# Engineering a nanobody against ATP synthase subunit delta

Target, from alphaproteobacterial ATP synthase subunit delta: MASEKLTISGLAGRYAVALFDLAKEANALDDVAKDLATLEALLNESAELSNLTQSPIFSREQQGKAMAAVAEKAGLGKLVQNFVAVVANNRRLDQLKNIIKEFSRQLAHHKGEVNASVVTAHKLSDEQLDALKAKLKSMVGSDVNVETEVDESLLGGMVVNIGSRMIDSSLKTKLANLEESMKEVG

Starting nanobody: EVQLVESGGGVVQPGGSLRLSCAASGFAIVSYDMYWYRQAAGIERELIASINILGTARYVDSVKGRFTISRDNSENTMYLQMNSLRAEDTGLYYCARDARGPDDFIVSGSVPGLYWGQGTLVTVSS

Folding the sequences together gives this model.
């Protein structure tokens, strides 16, 4: 696990690698991770903020000023504030959620964890999420960083994606069996 | 078509300065990691400086404090300001771009393939 390379995605991955390197040099990986989690929560909970980052009707200046205000009000550290300003100036705020996901994948890889993306038809309770994490940890053999999403268009069950290139063929078989058994729940 | 055209090379005395330019076309430099390499006679090209998509510059030890990489996104041009030049800085200087496109996967820790410019010659005569 620790010796395997991480495969990361495209442009969002490039921003995430650059941010990760800066955070590591500043001994601020945990602080940056906390700030990004705060930012991700705001993006998921606020339709206004999500629209600000996605809609083409806002100018780069409008996006930059608004994001700076949000970052300051949210109490994000200077490194993340500066990072968001660069992303805004480069007109890439639409990638911000993807950048956060790629940073989390790289951080989990750095810590020896495995990332999993779980999509369900209905929001998981805290107990269901804990049970899922425990089952995935048992299957993988290490801590699992679980990201959840609700897609009501699913007819039932769940979709589990493990984004680590550390997955071997036996893990692929166990994951396929887990996905199949969990479709029957929904 | 991706093109990188270097300019600004020439003959300079030790201690002198030059500013190299790398004019890019066919892509926006803001979206890519960019590099300066140099090649002395009989030696493989060596990385000397890089600038990532955040604008973070990195340098090999032999040029730190003397060389400055920068870019102007509006001119789609990357620069290398070279100060306090030494005889050992003589060589052919290339700009380079990460060959992976925005949608390509990146393997952490891998060495990227590169698109190269034609090079510009710098001669520091002692």
């Amino acid at each position: 696990m620790a010796s395997e390379k991480l495969t990361i995605s495209g442009l969002a991955g490039r921003y995430a690698v650059a941010l990760f390197d800066l955070a590591k040099e500043a001994n601020a990986l945990d602080d940056v991770a906390k700030d990004l989690a705060t930012l991700e929560a705001l993006l998921n909970e606020s339709a206004e903020l999500s629209n600000l980052t996605q809609s083409p009707i806002f100018s780069r200046e409008q996006q930059g000023k608004a994001m700076a205000a949000v970052a300051e009000k949210a109490g994000l550290g200077k490194l993340v504030q500066n990072f968001v300003a660069v992303v805004a100036n480069n007109r890439r705020l639409d990638q911000l959620k993807n950048i956060i996901k790629e940073f989390s994948r790289q951080l989990a890889h750095h810590k020896g964890e495995v990332n999993a993306s779980v999509v369900t038809a209905h929001k998981l309770s805290d107990e269901q999420l804990d049970a899922l994490k425990a089952k995935l940890k048992s299957m993988v053999g290490s801590d699992v960083n679980v990201e959840t999403e609700v897609d009501e268009s699913l007819l039932g069950g769940m979709v589990v994606n493990i984004g680590s290139r550390m997955i071997d063929s036996s893990l692929k078989t166990k994951l396929a069996n887990l996905e199949e058994s969990m479709k029957e729940v929904g | 078509e991706v093109q990188l055209v270097e300019s600004g090379g020439g003959v300079v005395q030790p201690g002198g300065s030059l500013r190299l330019s790398c004019a890019a076309s066919g892509f926006a430099i803001v979206s890519y990691d960019m590099y300066w390499y140099r090649q002395a006679a009989g030696i493989e090209r060596e990385l000397i400086a890089s600038i990532n998509i955040l604008g973070t510059a990195r340098y090999v030890d032999s040029v730190k404090g003397r060389f400055t990489i920068s870019r102007d996104n509006s001119e789609n041009t990357m620069y290398l300001q070279m100060n306090s030049l030494r005889a050992e800085d003589t060589g052919l200087y290339y700009c380079a771009r990460d060959a992976r496109g925005p949608d390509d996967f990146i393997v952490s820790g891998s060495v990227p393939g590169l698109y190269w410019g034609q090079g510009t010659l710098v001669t520091v005569s002692s």

The site combines a helical surface of the target, including R14, Y15, A18, F83, V86 and N90, with an extended stretch from K5 to G10. The binder's CDR1 and CDR2 loops rest against the helices, while CDR3 pairs with the extended stretch through backbone hydrogen bonds. Residues are numbered sequentially along each chain, not by an antibody scheme.

All structures and binding outcomes here are computed rather than measured. Each mutant is made from, and compared with, the best design so far, called the parent.

## Mutant 1: L54→I

Binder L54, in CDR2, lies against target Y15, A18, F83 and V86. With isoleucine here, predicted affinity increases, and the mutant becomes the parent. The contacts are the same, so the branching of isoleucine may simply fit this hydrophobic patch better.

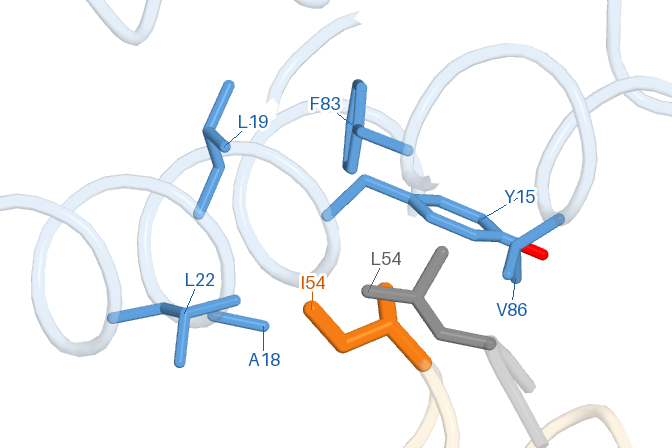
L54→I, with the old side chain gray, the new one orange, and target residues including Y15, F83 and V86 blue. Each close-up shows one of several predicted models, with close polar atoms joined by dashes; the text follows the consensus of the predictions, so the two can differ.

## Mutant 2: I53→H

The neighboring binder residue, I53, touches target R14 and Y15. When histidine replaces it, predicted affinity falls sharply. No reliable pose emerges; a polar ring is probably a poor substitute for aliphatic packing here.

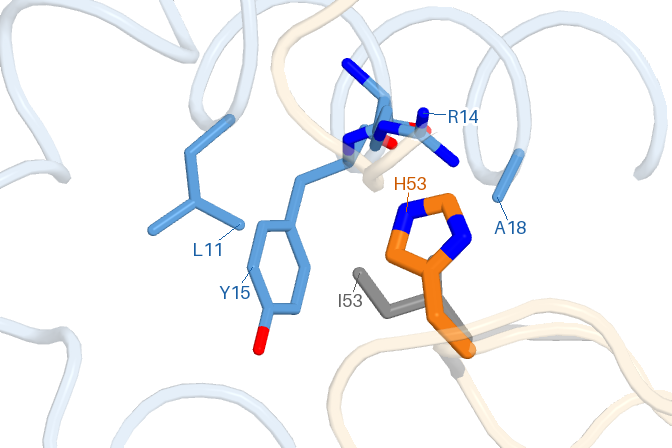
I53→H, laid onto the parent's pose, near target L11, R14, Y15 and A18.

## Mutant 3: N52→W

Binder N52, also in CDR2, only grazes target A18. The tryptophan mutant is predicted to perform far worse than the parent. It cannot be placed with confidence, perhaps because there is no room for so large a ring.

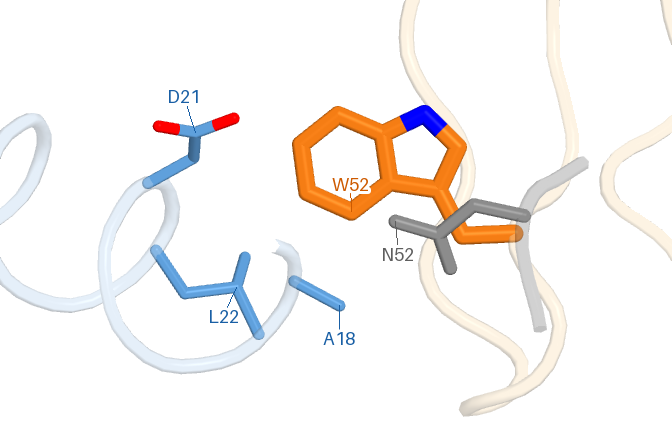
N52→W near target A18, D21 and L22.

## Mutant 4: F105→D

In CDR3, binder F105 rests on target T7 and S9. With aspartate, predicted affinity increases greatly, and the mutation is carried forward.

D105 still touches T7 and adds a hydrogen bond to the backbone of target G10, suggesting that a small hydrogen bond acceptor suits this polar stretch. Elsewhere, binder I53 gains a backbone hydrogen bond to target N90, while target R14 loses its salt bridge with binder D98 and its backbone hydrogen bond with binder R100.

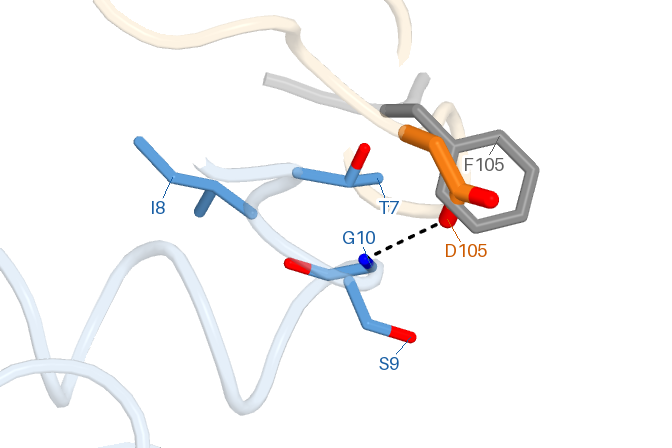
F105→D beside target T7, I8, S9 and G10.

## Mutant 5: R100→Q

Binder R100, in CDR3, holds its positive charge close to that of target R14. When glutamine takes its place, predicted affinity drops steeply.

Q100 makes a backbone hydrogen bond to R14, and the binder's D98 salt bridge returns. However, binder I53 loses its bond to target N90, and binder I106 its packing against target I8. Arginine may support the wider interface in a way that outweighs the repulsion.

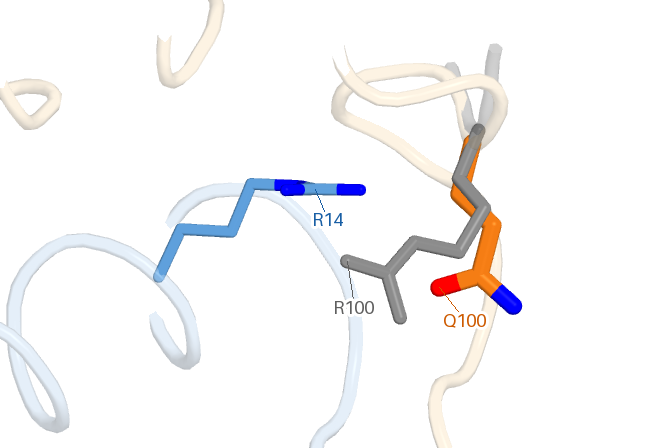
R100→Q beside target R14.

## Mutant 6: D98→F

Binder D98, in CDR3, has no consistent target contact in this parent. The phenylalanine mutant is predicted to bind less well. F98 merely brushes target R14, and binder R100 no longer sits close to that charge. These contacts do not explain the loss.

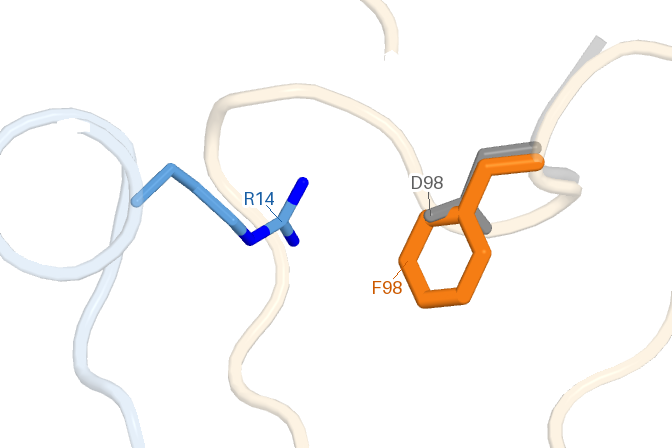
D98→F beside target R14.

## Mutant 7: I106→M

Binder I106, in CDR3, pairs its backbone with target I8 and packs against I8 and R14. With methionine, predicted affinity roughly matches that of the parent, which is retained. M106 preserves these contacts, as a similarly sized hydrophobic residue might. The binder's D98 salt bridge returns and its S108 gains a hydrogen bond to the backbone of target L6, without evident benefit.

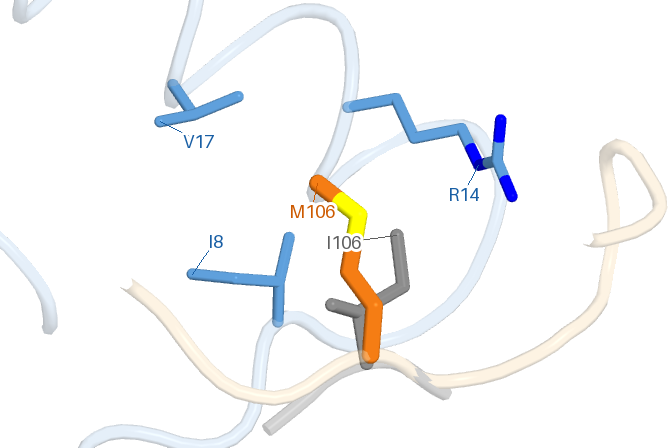
I106→M near target I8, R14 and V17.

## Mutant 8: I54→L

In the current parent, binder I54 touches target L22 as well as Y15, A18, F83 and V86. When leucine is restored, predicted affinity falls. The L22 contact disappears, supporting the inference that isoleucine fills this patch better.

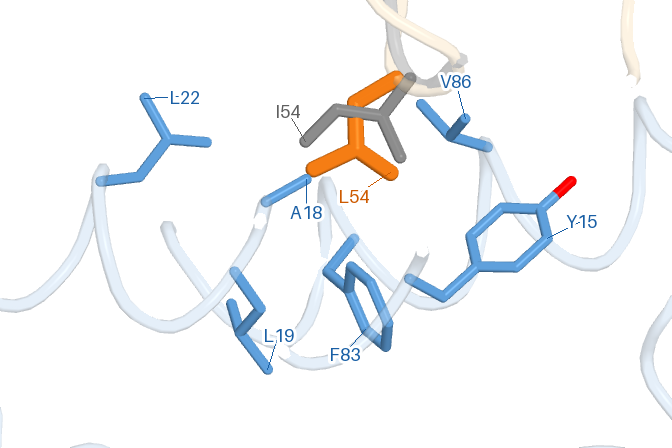
I54→L among target Y15, A18, L19, L22, F83 and V86.

## Mutant 9: S108→F

Binder S108, in CDR3, lies against target L6 and pairs with its backbone. The phenylalanine mutant is predicted to perform worse than the parent. F108 keeps those interactions and also reaches target I8, so the contacts leave the decline unexplained.

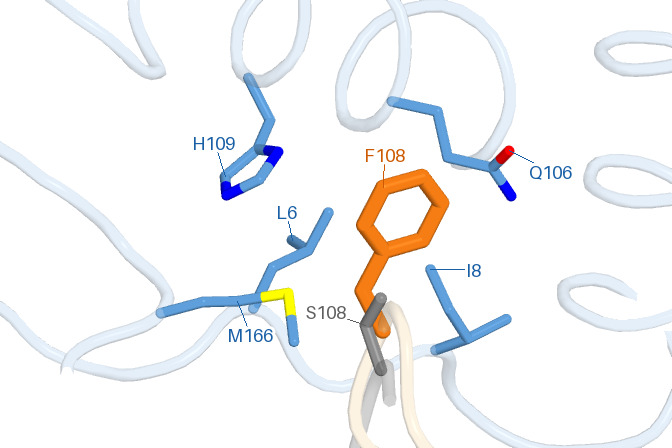
S108→F near target L6, I8, Q106, H109 and M166.

## Mutant 10: G101→D

Binder G101, in CDR3, makes a backbone hydrogen bond to target R14. With aspartate, computed affinity is about the same, and the parent stays. The bond persists, and the added side chain appears to find no partner.

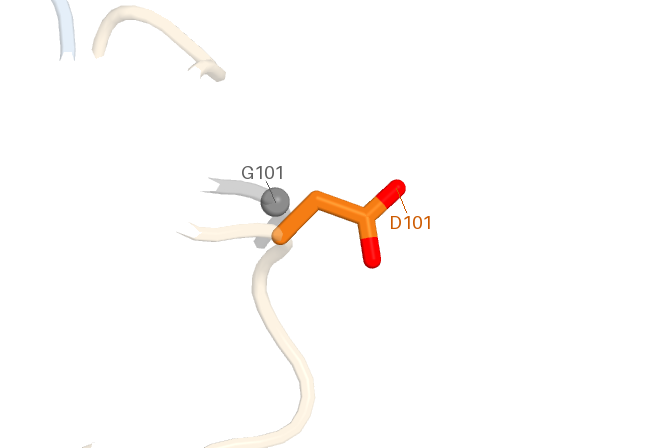
G101→D, with no target residue close enough to be drawn.

## Mutant 11: I106→P

Binder I106 meets target I8 through both backbone and side chain, and also touches target R14. When proline is introduced, predicted affinity plunges, and no dependable pose is found. Proline lacks an amide hydrogen and constrains the backbone, which probably disrupts strand pairing.

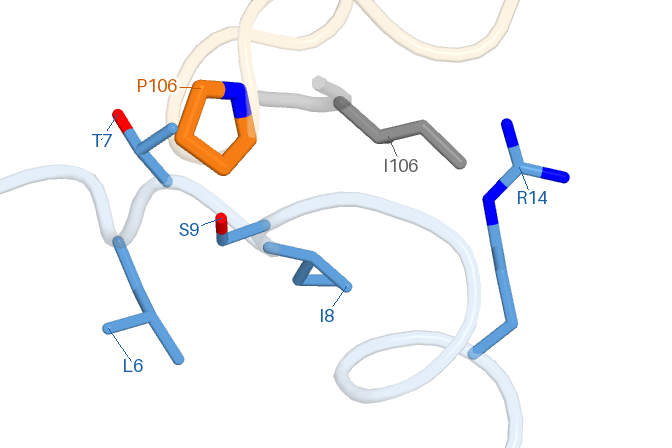
I106→P, laid onto the parent's pose, beside target L6 to S9 and R14.

## Mutant 12: R100→D

Binder R100 sits near the like charge of target R14. The aspartate mutant is predicted to fare far worse than the parent.

D100 hardly reaches R14, and the pose shifts. Binder I53, G101 and P102 lose their backbone hydrogen bonds to target N90, R14 and L11, respectively. As with glutamine, this suggests a structural role for arginine that simple charge matching misses.

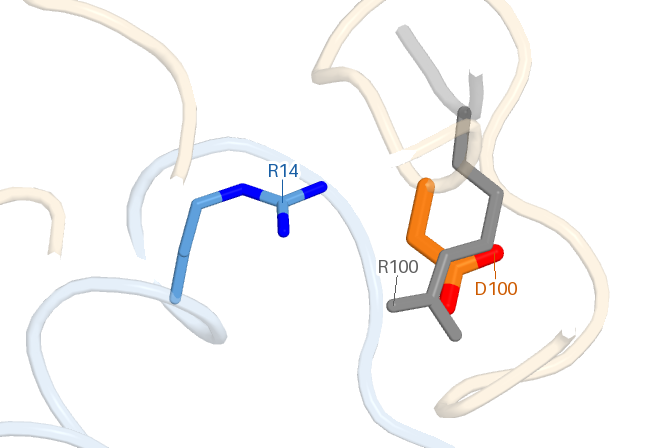
R100→D beside target R14.

## Mutant 13: I106→Y

The side chain of binder I106 lies against target I8 and R14. With tyrosine, predicted affinity increases, and this mutant becomes the parent.

Y106 keeps both the packing and the backbone pairing. Binder D98 regains its salt bridge with R14, and binder D105 now touches and hydrogen bonds to target S9. The broad ring may cover I8 and R14 better, settling the loop around it.

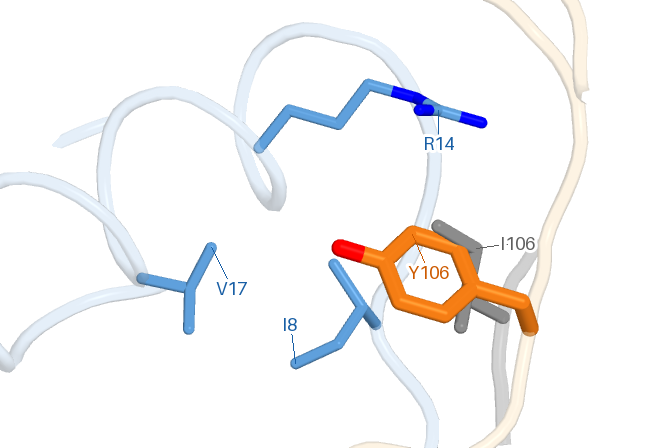
I106→Y near target I8, R14 and V17.

## Mutant 14: D104→T

Binder D104, in CDR3, makes only glancing contact with target I8, G10 and R14. When threonine replaces it, predicted affinity holds about steady, and the mutation is not kept. T104 forms a backbone hydrogen bond to R14, which apparently adds little overall.

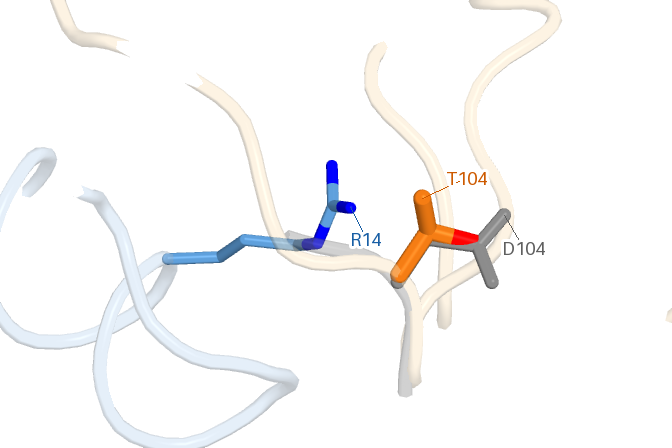
D104→T beside target R14.

## Mutant 15: Y106→A

Binder Y106 covers target I8 and R14. The alanine mutant is predicted to bind far more weakly than the parent. Backbone pairing survives, but the packing is gone, along with the binder's D98 salt bridge and its D105 contacts with target S9. Side-chain bulk here seems to support the neighboring interactions too.

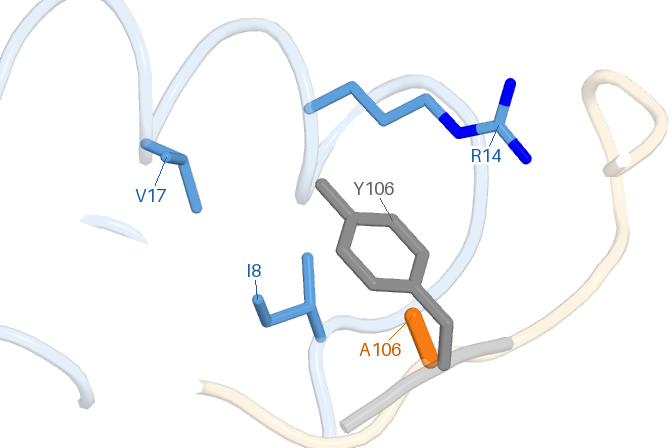
Y106→A near target I8, R14 and V17.

## Mutant 16: S31→D

Binder S31, in CDR1, has no lasting contact with the target. With aspartate, predicted affinity increases, giving a new parent. D31 forms a salt bridge with target R92, the likely source of the gain, and binder P102 now packs against target L11.

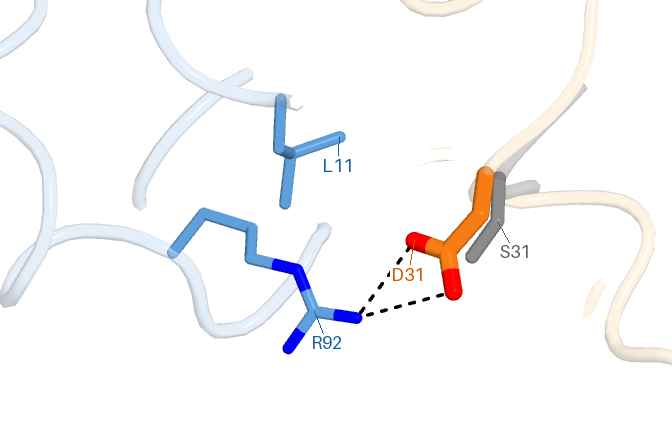
S31→D near target L11 and R92.

## Mutant 17: Y106→E

Binder Y106 again starts out against target I8 and R14. When glutamate is substituted, predicted affinity falls. E106 keeps its interactions with I8 but no longer packs against R14, and binder D105 loses its packing against target S9. At this position, R14 appears better served by a broad surface than by an opposite charge.

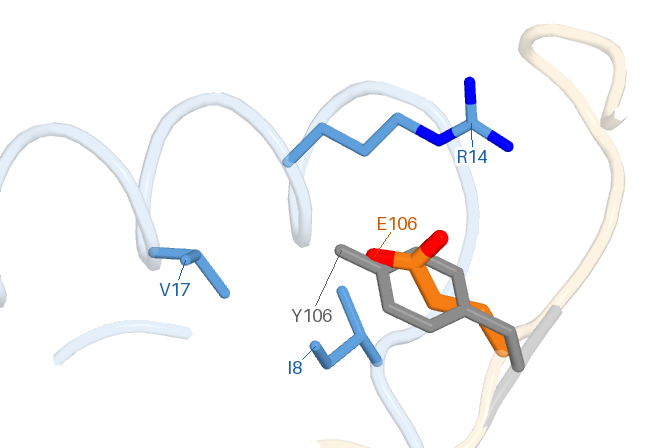
Y106→E near target I8, R14 and V17.

## What the target wants from a binder

The best design carries S31→D + L54→I + F105→D + I106→Y and is predicted to bind far better than the starting nanobody, with a confidently modelled interface.

Final sequence: EVQLVESGGGVVQPGGSLRLSCAASGFAIVDYDMYWYRQAAGIERELIASINIIGTARYVDSVKGRFTISRDNSENTMYLQMNSLRAEDTGLYYCARDARGPDDDYVSGSVPGLYWGQGTLVTVSS

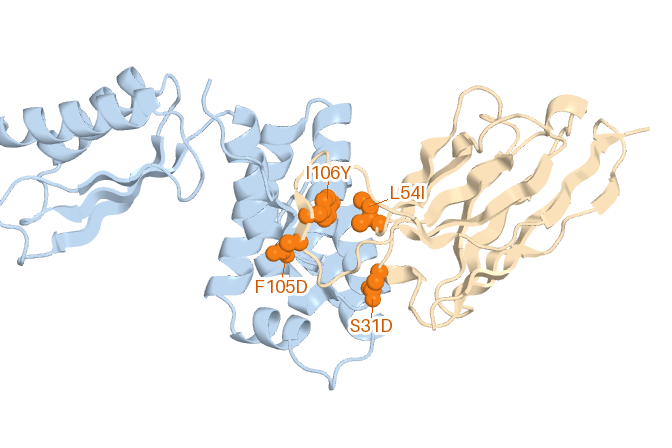
The final complex, with the target pale blue, the binder pale orange, and side chains that differ from the start as orange spheres.

Against the target's helices, the predictions favor branched hydrophobic residues at binder positions 53 and 54, with isoleucine ahead of leucine at 54. They also favor aspartate at binder position 31, facing target R92. Binder R58 forms another salt bridge, with target E25, though no mutant tests it.

Along the target's extended stretch, they favor a CDR3 that pairs backbone to backbone, with a small polar aspartate at 105 and a large packing side chain at 106, where tyrosine leads isoleucine and methionine. Binder positions 101 and 104 tolerate the mutations tried, while R100 and D98 are best retained.

In the binder, the predictions argue against bulky rings at 52, 98 and 108, histidine at 53, and proline, alanine or glutamate at 106. They also warn against adding acids merely because target R14 is nearby: none tried at binder positions 100, 101 or 106 improves predicted affinity.